# A minibinder for a Thermococci thiamine-binding domain protein

The target is a thiamine-binding protein domain-containing protein from the archaeal class Thermococci. Its site is a largely nonpolar face of β-strands bordered by loops and helices. The binder, 67 residues long, covers it with two helices and an N-terminal loop.

Target sequence: MAVAELCLFPLGTESPSVGRYLEPVIEVIEKSGLKYMVCPMGTVVEGSVDEILELVKKCHEAILKAGAKRVVISLKIDDRIDKPLSIEGKLGV

Starting binder sequence: NNMNLSVEQRLAIFEAFKADMEAFFDFAIENGLDEPPEYWRREKERYLAYAAEQKEKFERRARLAAQ

Here is the predicted structure of the unmutated complex.
Amino acid sequence: MAVAELCLFPLGTESPSVGRYLEPVIEVIEKSGLKYMVCPMGTVVEGSVDEILELVKKCHEAILKAGAKRVVISLKIDDRIDKPLSIEGKLGV
Amino acid sequence: NNMNLSVEQRLAIFEAFKADMEAFFDFAIENGLDEPPEYWRREKERYLAYAAEQKEKFERRARLAAQ
């Protein structure tokens, strides 16, 4: 199990409003079945590396479908195989 | 599947997101990645404006929840 930090930002949009492009991304994360926490400007997600990468692919598809033609995606994955990580465990007791 | 992090933890994660994105924009400005530097300056300004908006909304909601 891994924990990931995920941020998407649409580039070169005609509207100054960014939130309309990010709403469907947040919906994809919410419907993924993975544990998550929405933060300002990004989301922390818990899952296997495969589940996290598939989620990122779906988020990319969603932001393009919302009308973005260019996107920056920032992804940081913390993974260990000797025992599971969780968002709660990573933050300490 | 939502989980609970503290206000302070969520703000720390926000600052980490922002630092990473600022570093990317600064790299893009300096190197002109497929666009002139002024394109990347505008995109950085859009990002920072939206980030400030989202941080303020988050902090306001946190203050109201503490009342």
């Amino acid at each position: 199990m891994a924990v990931a930090e995920l941020c998407l930002f649409p580039l070169g949009t005609e509207s100054p409003s960014v939130g309309r492009y990010l709403e469907p991304v947040i919906e994809v994360i919410e419907k993924s079945g993975l544990k998550y926490m929405v933060c300002p400007m990004g989301t922390v997600v818990e899952g296997s590396v495969d589940e996290i990468l598939e989620l990122v692919k779906k988020c990319h598809e969603a932001i393009l479908k919302a009308g973005a033609k260019r996107v920056v995606i920032s992804l940081k994955i913390d993974d260990r195989i000797d025992k599971p990580l969780s968002i709660e465990g990573k933050l300490g007791v | 599947n939502n989980m609970n992090l503290s206000v302070e933890q969520r703000l720390a994660i926000f600052e980490a997101f922002k630092a990473d994105m600022e570093a990317f924009f600064d790299f893009a400005i300096e190197n002109g990645l497929d666009e002139p530097p002024e394109y990347w300056r505008r995109e950085k300004e859009r990002y920072l404006a939206y980030a400030a908006e989202q941080k303020e909304k988050f902090e306001r909601r946190a203050r109201l929840a503490a009342q």

All structures and outcomes here come from computation, not measurement. Each trial makes one or more swaps in the template, meaning the best binder so far, and only an improvement is carried forward. Residues belong to the binder unless marked as the target's.

## The central face

Trial 1 makes Tyr47Phe in helix 2, where the tyrosine lies against target Phe9 and Met41. Our model estimates that the swap boosts binding greatly, and this variant becomes the template. Phenylalanine keeps both partners, so the likely gain is from removing a hydroxyl that is costly to bury in nonpolar surroundings.

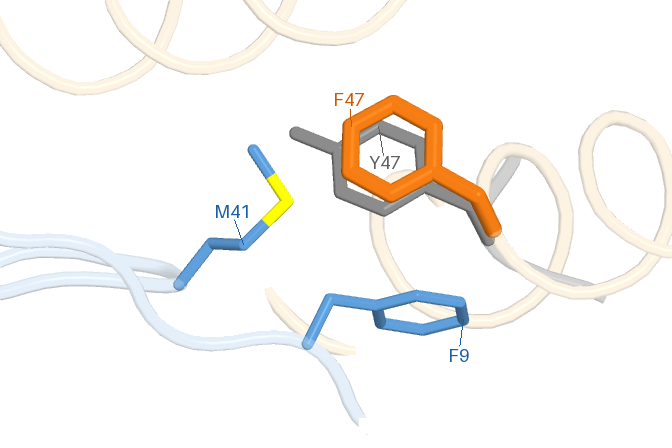
Tyr47Phe beside target Phe9 and Met41, with the old side chain gray, the new one orange and target residues blue. Dashes in these pictures mark polar contacts in a single prediction; the text follows the consensus of the predictions, so the two can differ.

Trial 2 is Ile13Tyr/Phe17Lys/Phe47Ile. In helix 1, Ile13 touches target Cys39, Val44 and Leu91, and Phe17 covers target Glu5, Leu6, Cys7, Met41 and Gly42. Against the template, binding is predicted to be far worse. Lys17 forms a salt bridge with target Glu5 but covers less surface, Tyr13 trades target Leu91 for Glu5, and Ile47 loses target Met41. Poorer nonpolar coverage may outweigh the new charge pair.

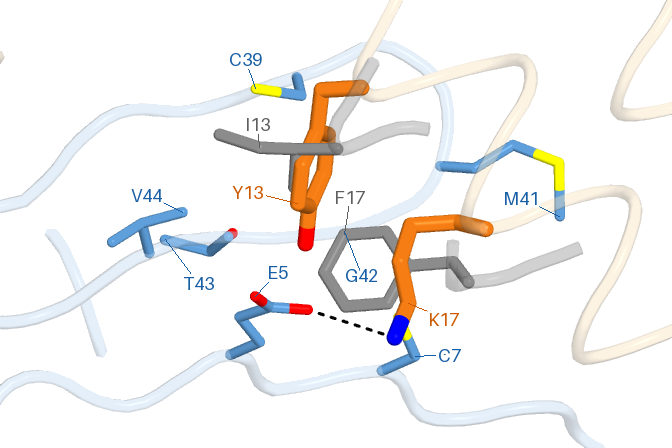
Phe17Lys and Ile13Tyr near target Glu5, Cys7, Cys39 and Val44.

## The strand edge and the loop beside helix 2

Trial 3 is Asn1Gln/Met3Phe/Arg46Asn. Asn1 hydrogen-bonds to target Tyr36 and Val38, Met3 rests on target Lys35, Tyr36, Met37 and Ile87, and Arg46 in helix 2 bonds to target Pro10 and Thr13. This binder is predicted to underperform the template. Phe3 keeps its predecessor's partners, but Gln1 and Asn46 give up those hydrogen bonds, which may explain the decline.

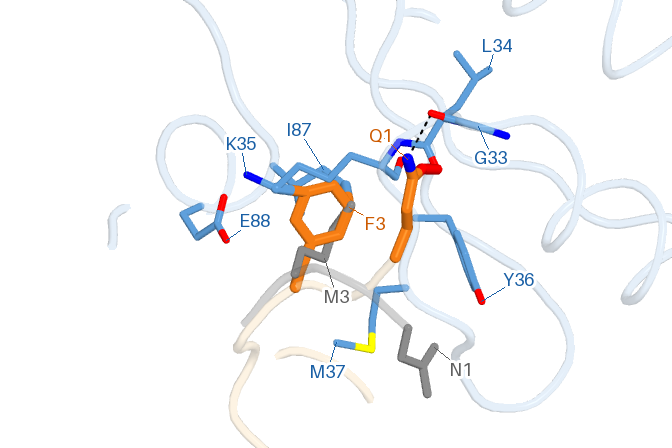
Met3Phe and Asn1Gln near target Lys35, Tyr36, Met37 and Ile87.

Trial 4 is Met3Ile/Tyr39Gln/Tyr50Phe. In helix 2, Tyr39 grazes target Leu11, Gly12 and Arg70, while Tyr50 sits among target Phe9, Val18, Leu22 and Met41. The modelled grip is much looser than before. Ile3 exchanges target Met37 for Glu88, Gln39 makes no lasting contact, and Phe50 keeps the same neighbors. A branched residue may fit position 3 poorly, but the swaps are not separated here.

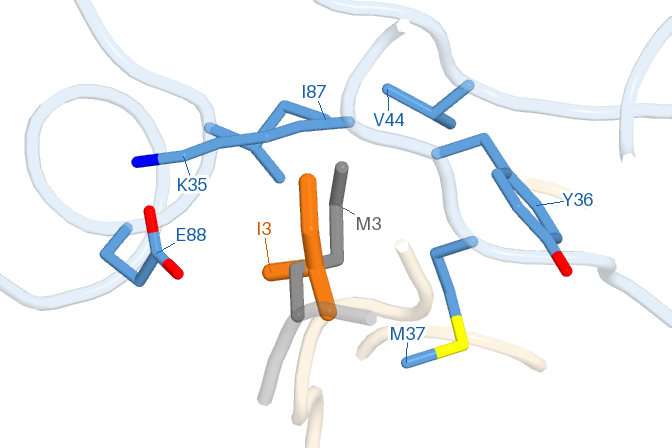
Met3Ile near target Tyr36, Met37, Ile87 and Glu88.

Trial 5 is Asn1Phe/Lys18Met/Glu43Tyr. Asn1 lies along the strand edge, Lys18 brushes target Met41, and Glu43 touches target Leu11 and bonds to the backbone of target Gly12. With these swaps, the binder is expected to bind far worse. Met18 and Tyr43 keep those contacts, while Phe1 loses target Met37 and Val38. These modest changes do not explain so large a drop.

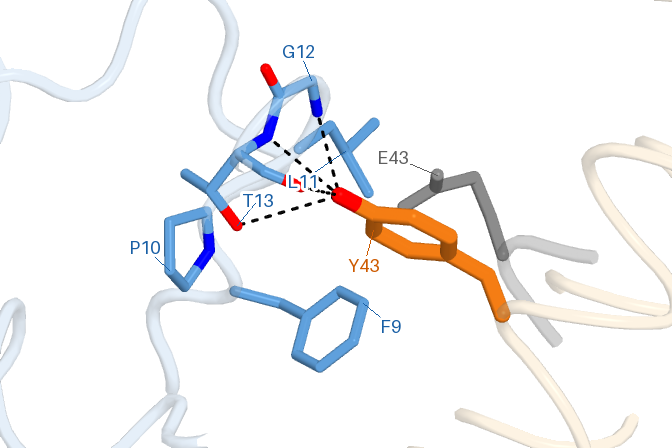
Glu43Tyr beside target Leu11, Gly12 and Thr13.

## Helix 1 and its flanks

Trial 6 makes Phe17Val, removing the ring that spans the target's central strands. Our model estimates that binding is about unchanged. Valine still reaches target Cys7, Met41 and Gly42, though not Glu5 or Leu6, suggesting that a smaller nonpolar group suffices.

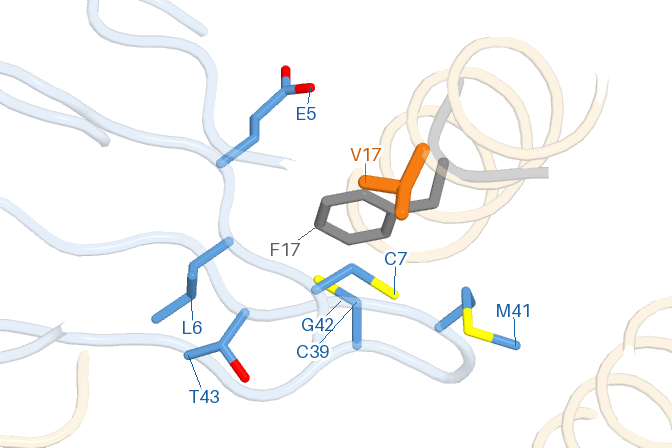
Phe17Val over target Glu5, Cys7, Met41 and Gly42.

Trial 7 is Met3Val/Leu5Ser/Arg10Glu. Met3 and Leu5 share target Met37 and Ile87, and Leu5 also reaches target Leu91. Arg10 lies along target Met37 and Cys39 and bonds to the backbone of target Val38. Predicted binding is worse than the template's. Val3 loses target Met37, Ser5 retains only that residue, and Glu10 hardly reaches the surface. Shorter side chains probably bury less, and glutamate cannot donate arginine's hydrogen bond.

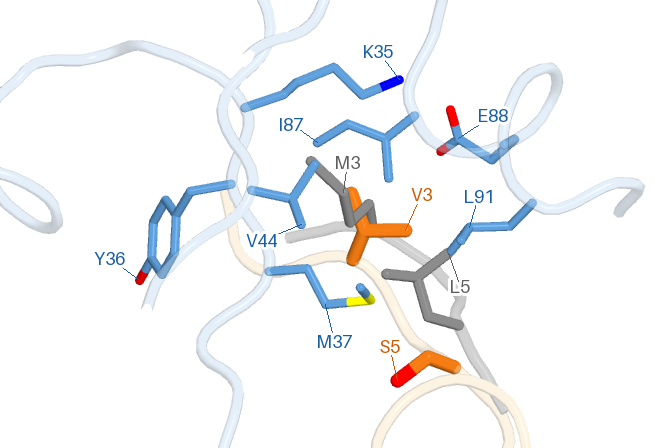
Met3Val and Leu5Ser near target Met37, Ile87 and Leu91.

Trial 8 is Asp20Leu/Lys55Ile/Phe58Glu. Asp20 hydrogen-bonds to target Ser74; late in helix 2, Lys55 skims target Pro40 and Phe58 rests on it. This binder is predicted to fall far short of the template. Leu20 loses the bond, Ile55 has no stable partner, and Glu58 stays against the proline. Either the missing bond or a charge replacing the ring could be costly.

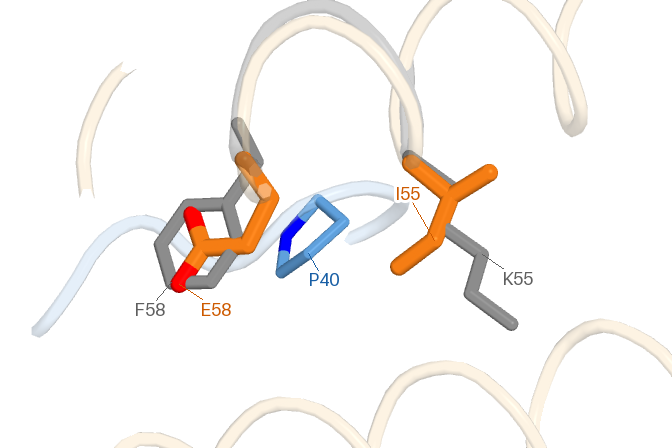
Phe58Glu and Lys55Ile beside target Pro40.

Trial 9, Arg10Gln/Ile13Ala/Phe17Leu, trims the helix 1 residues lying over target Met37, Cys39, Val44 and Cys7. The computed grip is about as tight as before. Gln10 preserves the bond to target Val38, Ala13 makes only glancing contact, and Leu17 covers target Glu5, Leu6, Cys39 and Gly42. This face apparently tolerates smaller side chains of similar chemistry.

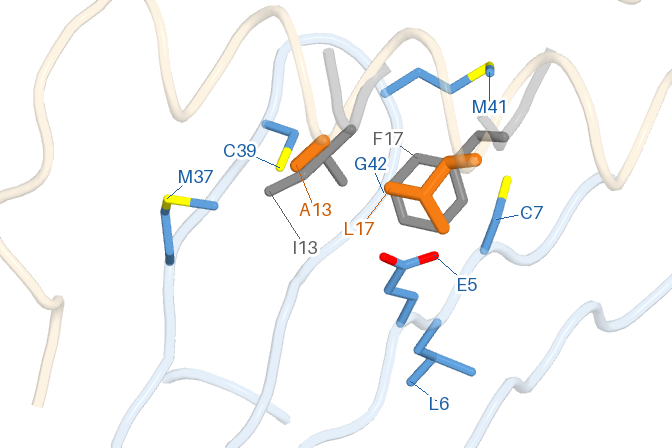
Phe17Leu and Ile13Ala near target Glu5, Leu6, Cys39 and Gly42.

Trial 10 makes Ala16Ser, where alanine only just reaches target Glu5. With this swap, the binder is expected to bind about equally well. Serine hydrogen-bonds to target Glu5 and Lys76, perhaps merely replacing bonds that these groups would make with water.

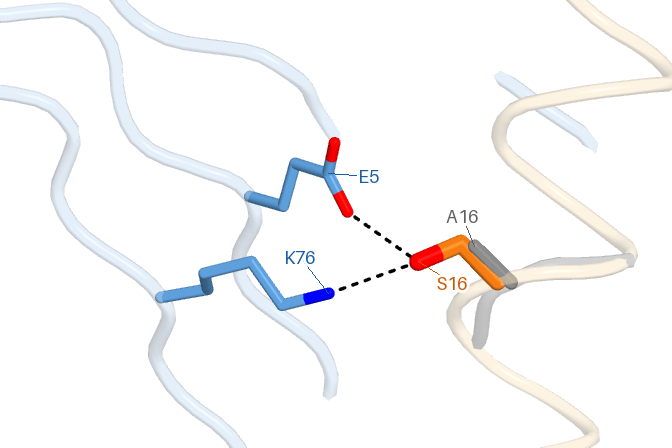
Ala16Ser with target Glu5 and Lys76.

## The nonpolar patches around the rim

Trial 11 makes Leu5Phe in the N-terminal loop, against target Met37, Ile87 and Leu91. Our model estimates that it diminishes binding. The ring keeps these partners and adds target Glu88, while Met3 loses target Met37. It may crowd its neighbor while offering the target's carboxylate no hydrogen bond.

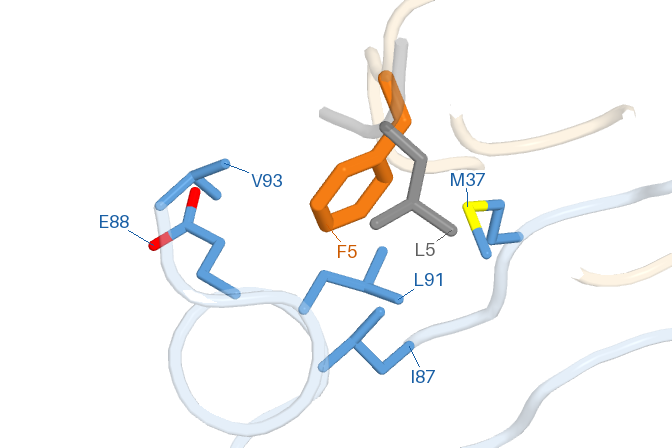
Leu5Phe among target Met37, Ile87, Glu88 and Leu91.

Trial 12 makes Phe58Val, replacing the ring on target Pro40. Compared with the template, predicted binding is far worse. Valine still touches the proline, but probably cannot match the broad stacking of an aromatic face, a reading that also fits Glu58 in trial 8.

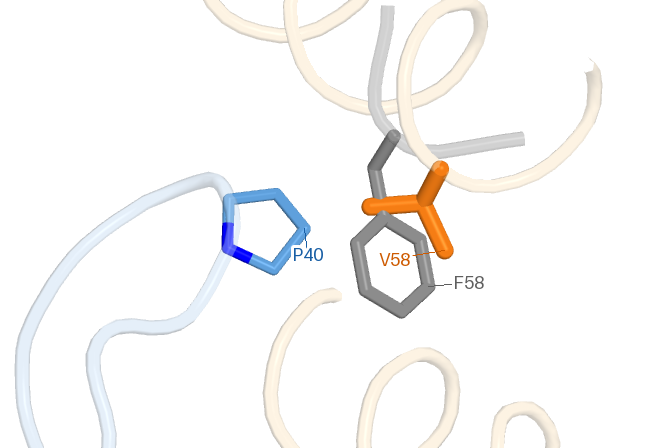
Phe58Val against target Pro40.

Trial 13 isolates Tyr50Phe, amid target Phe9, Val18, Leu22 and Met41. This binder is predicted to underperform the template. The ring's partners are unchanged, so they do not explain why the hydroxyl helps here when it hinders at position 47.

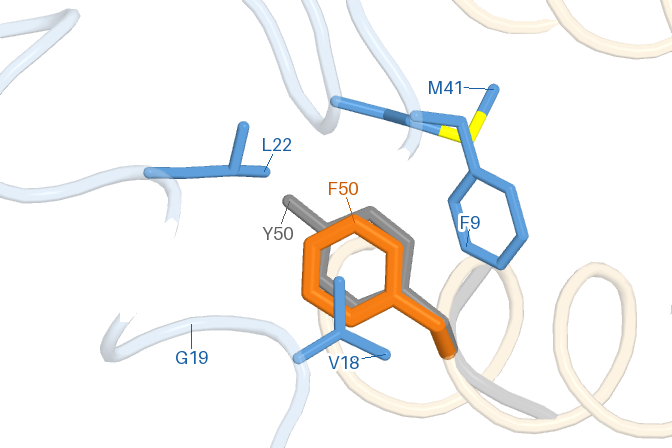
Tyr50Phe among target Phe9, Val18, Leu22 and Met41.

## From the strand edge to the target's Pro40 loop

Trial 14 is Asn2Gln/Phe14Ile/Gln54Met. Asn2 hydrogen-bonds to the backbone of target Leu34 and Tyr36, Phe14 covers target Pro40 and Met41, and Gln54 touches the same proline. The modelled grip is much looser. Ile14 and Met54 keep their partners, but Gln2 only leans on target Tyr36. Both the lost bonds and the lost ring are plausible causes.

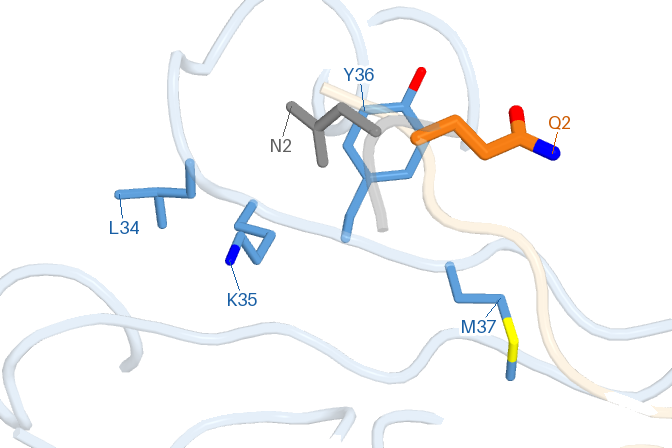
Asn2Gln beside target Leu34, Lys35, Tyr36 and Met37.

Trial 15, Asn2Gln/Met3Leu/Arg10Gln, changes residues that line the target from Leu34 to Cys39. With these swaps, the binder is expected to bind far worse. Gln2 again loses its bonds, Leu3 shifts toward target Ile87 and Glu88, and Gln10 misses target Val38. Since Gln10 is tolerated in trial 9, the loop swaps seem the likelier cause.

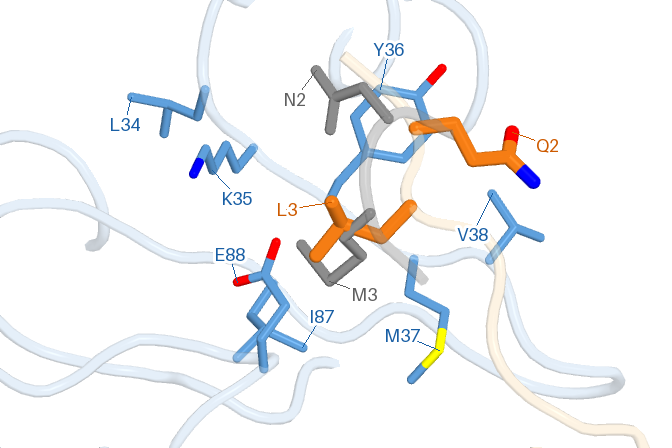
Met3Leu and Asn2Gln near target Leu34, Tyr36, Ile87 and Glu88.

Trial 16 makes Leu11Phe in helix 1, where leucine grazes target Pro40. Our model estimates that it diminishes binding sharply. Phenylalanine makes fuller contact with the proline, so local contacts do not account for the loss; crowding near Phe14 and Phe58 is one possibility.

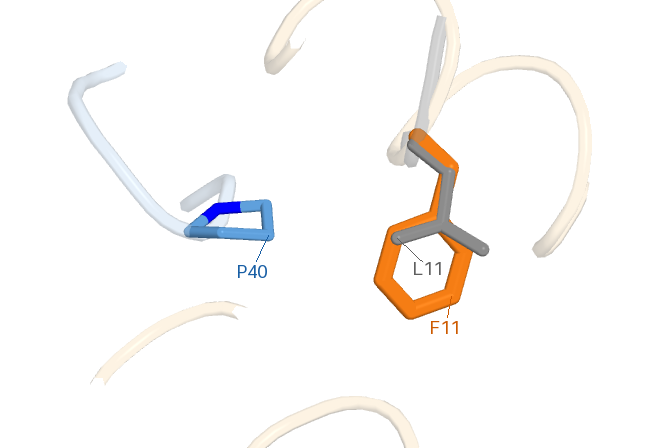
Leu11Phe beside target Pro40.

Trial 17 makes Lys18Trp, at a helix 1 position in faint contact with target Met41. Its computed binding is far worse than the template's. Tryptophan finds no consistent partner on the target. Its bulk might disturb the binder's own helices, though the contacts leave the cause open.

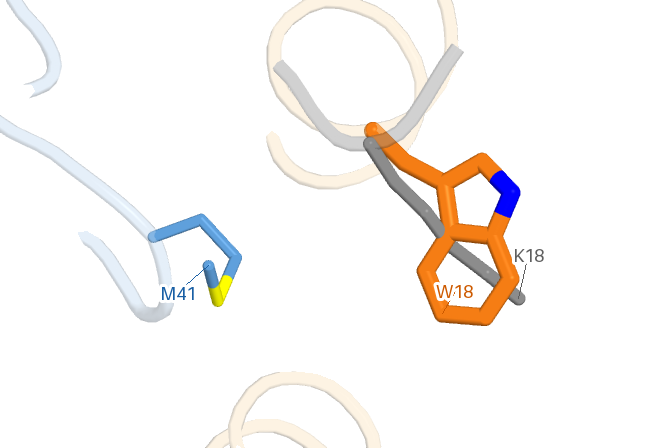
Lys18Trp near target Met41.

Trial 18 is Leu5Tyr/Ile13Ala/Ala16Ser. Leu5 meets target Met37, Ile87 and Leu91, Ile13 meets target Cys39, Val44 and Leu91, and Ala16 brushes target Glu5. This binder is predicted to outbind the template and replaces it. Tyr5 rests on target Met37 and Ile87 and hydrogen-bonds to target Glu88, Ala13 makes little contact, and Ser16 bonds to target Glu5. Asp20 also gains a salt bridge with target Lys76. The tyrosine hydroxyl may supply what Phe5 lacks in trial 11, but no variant isolates it.

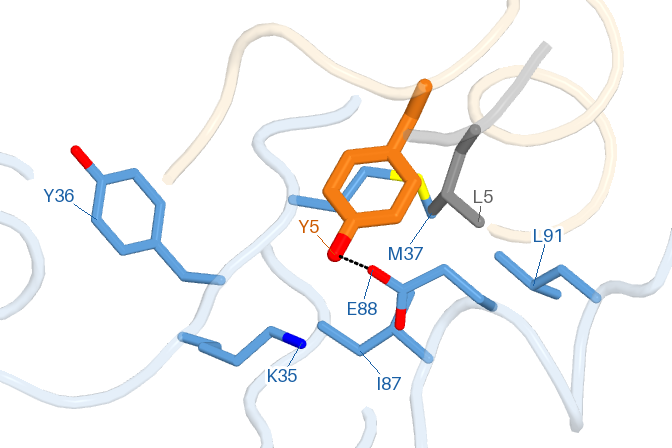
Leu5Tyr among target Met37, Ile87, Glu88 and Leu91.

## The whole interface

The best design overall carries Leu5Tyr/Ile13Ala/Ala16Ser/Tyr47Phe. It is predicted to bind far better than the starting binder, and its interface is modelled with confidence.

Final binder sequence: NNMNYSVEQRLAAFESFKADMEAFFDFAIENGLDEPPEYWRREKERFLAYAAEQKEKFERRARLAAQ

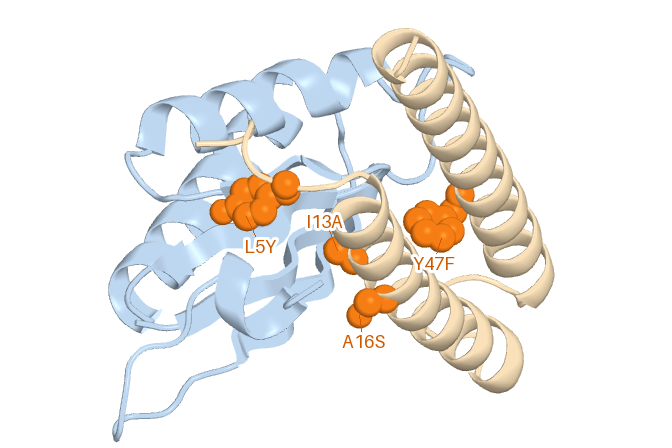
The final complex, with the target pale blue, the binder pale orange and side chains that differ from the start as orange spheres.

The predictions favor aromatic rings on the target's nonpolar patches: phenylalanine at binder position 47 and tyrosine at 50 against target Phe9 and Met41, and phenylalanine at 58, perhaps also 14, against target Pro40. Along the strand edge they favor keeping Asn2, Met3 and a hydrogen-bond donor at 10, with Tyr5 reaching target Glu88, although this evidence comes from combined swaps. Positions 13 and 17 accept smaller nonpolar residues, and serine at 16 is neutral alone.

The predictions disfavor phenylalanine at 5 or 11, tryptophan at 18 and valine at 58. Less certainly, they also argue against replacing the rings at 17 and 58 with charged side chains.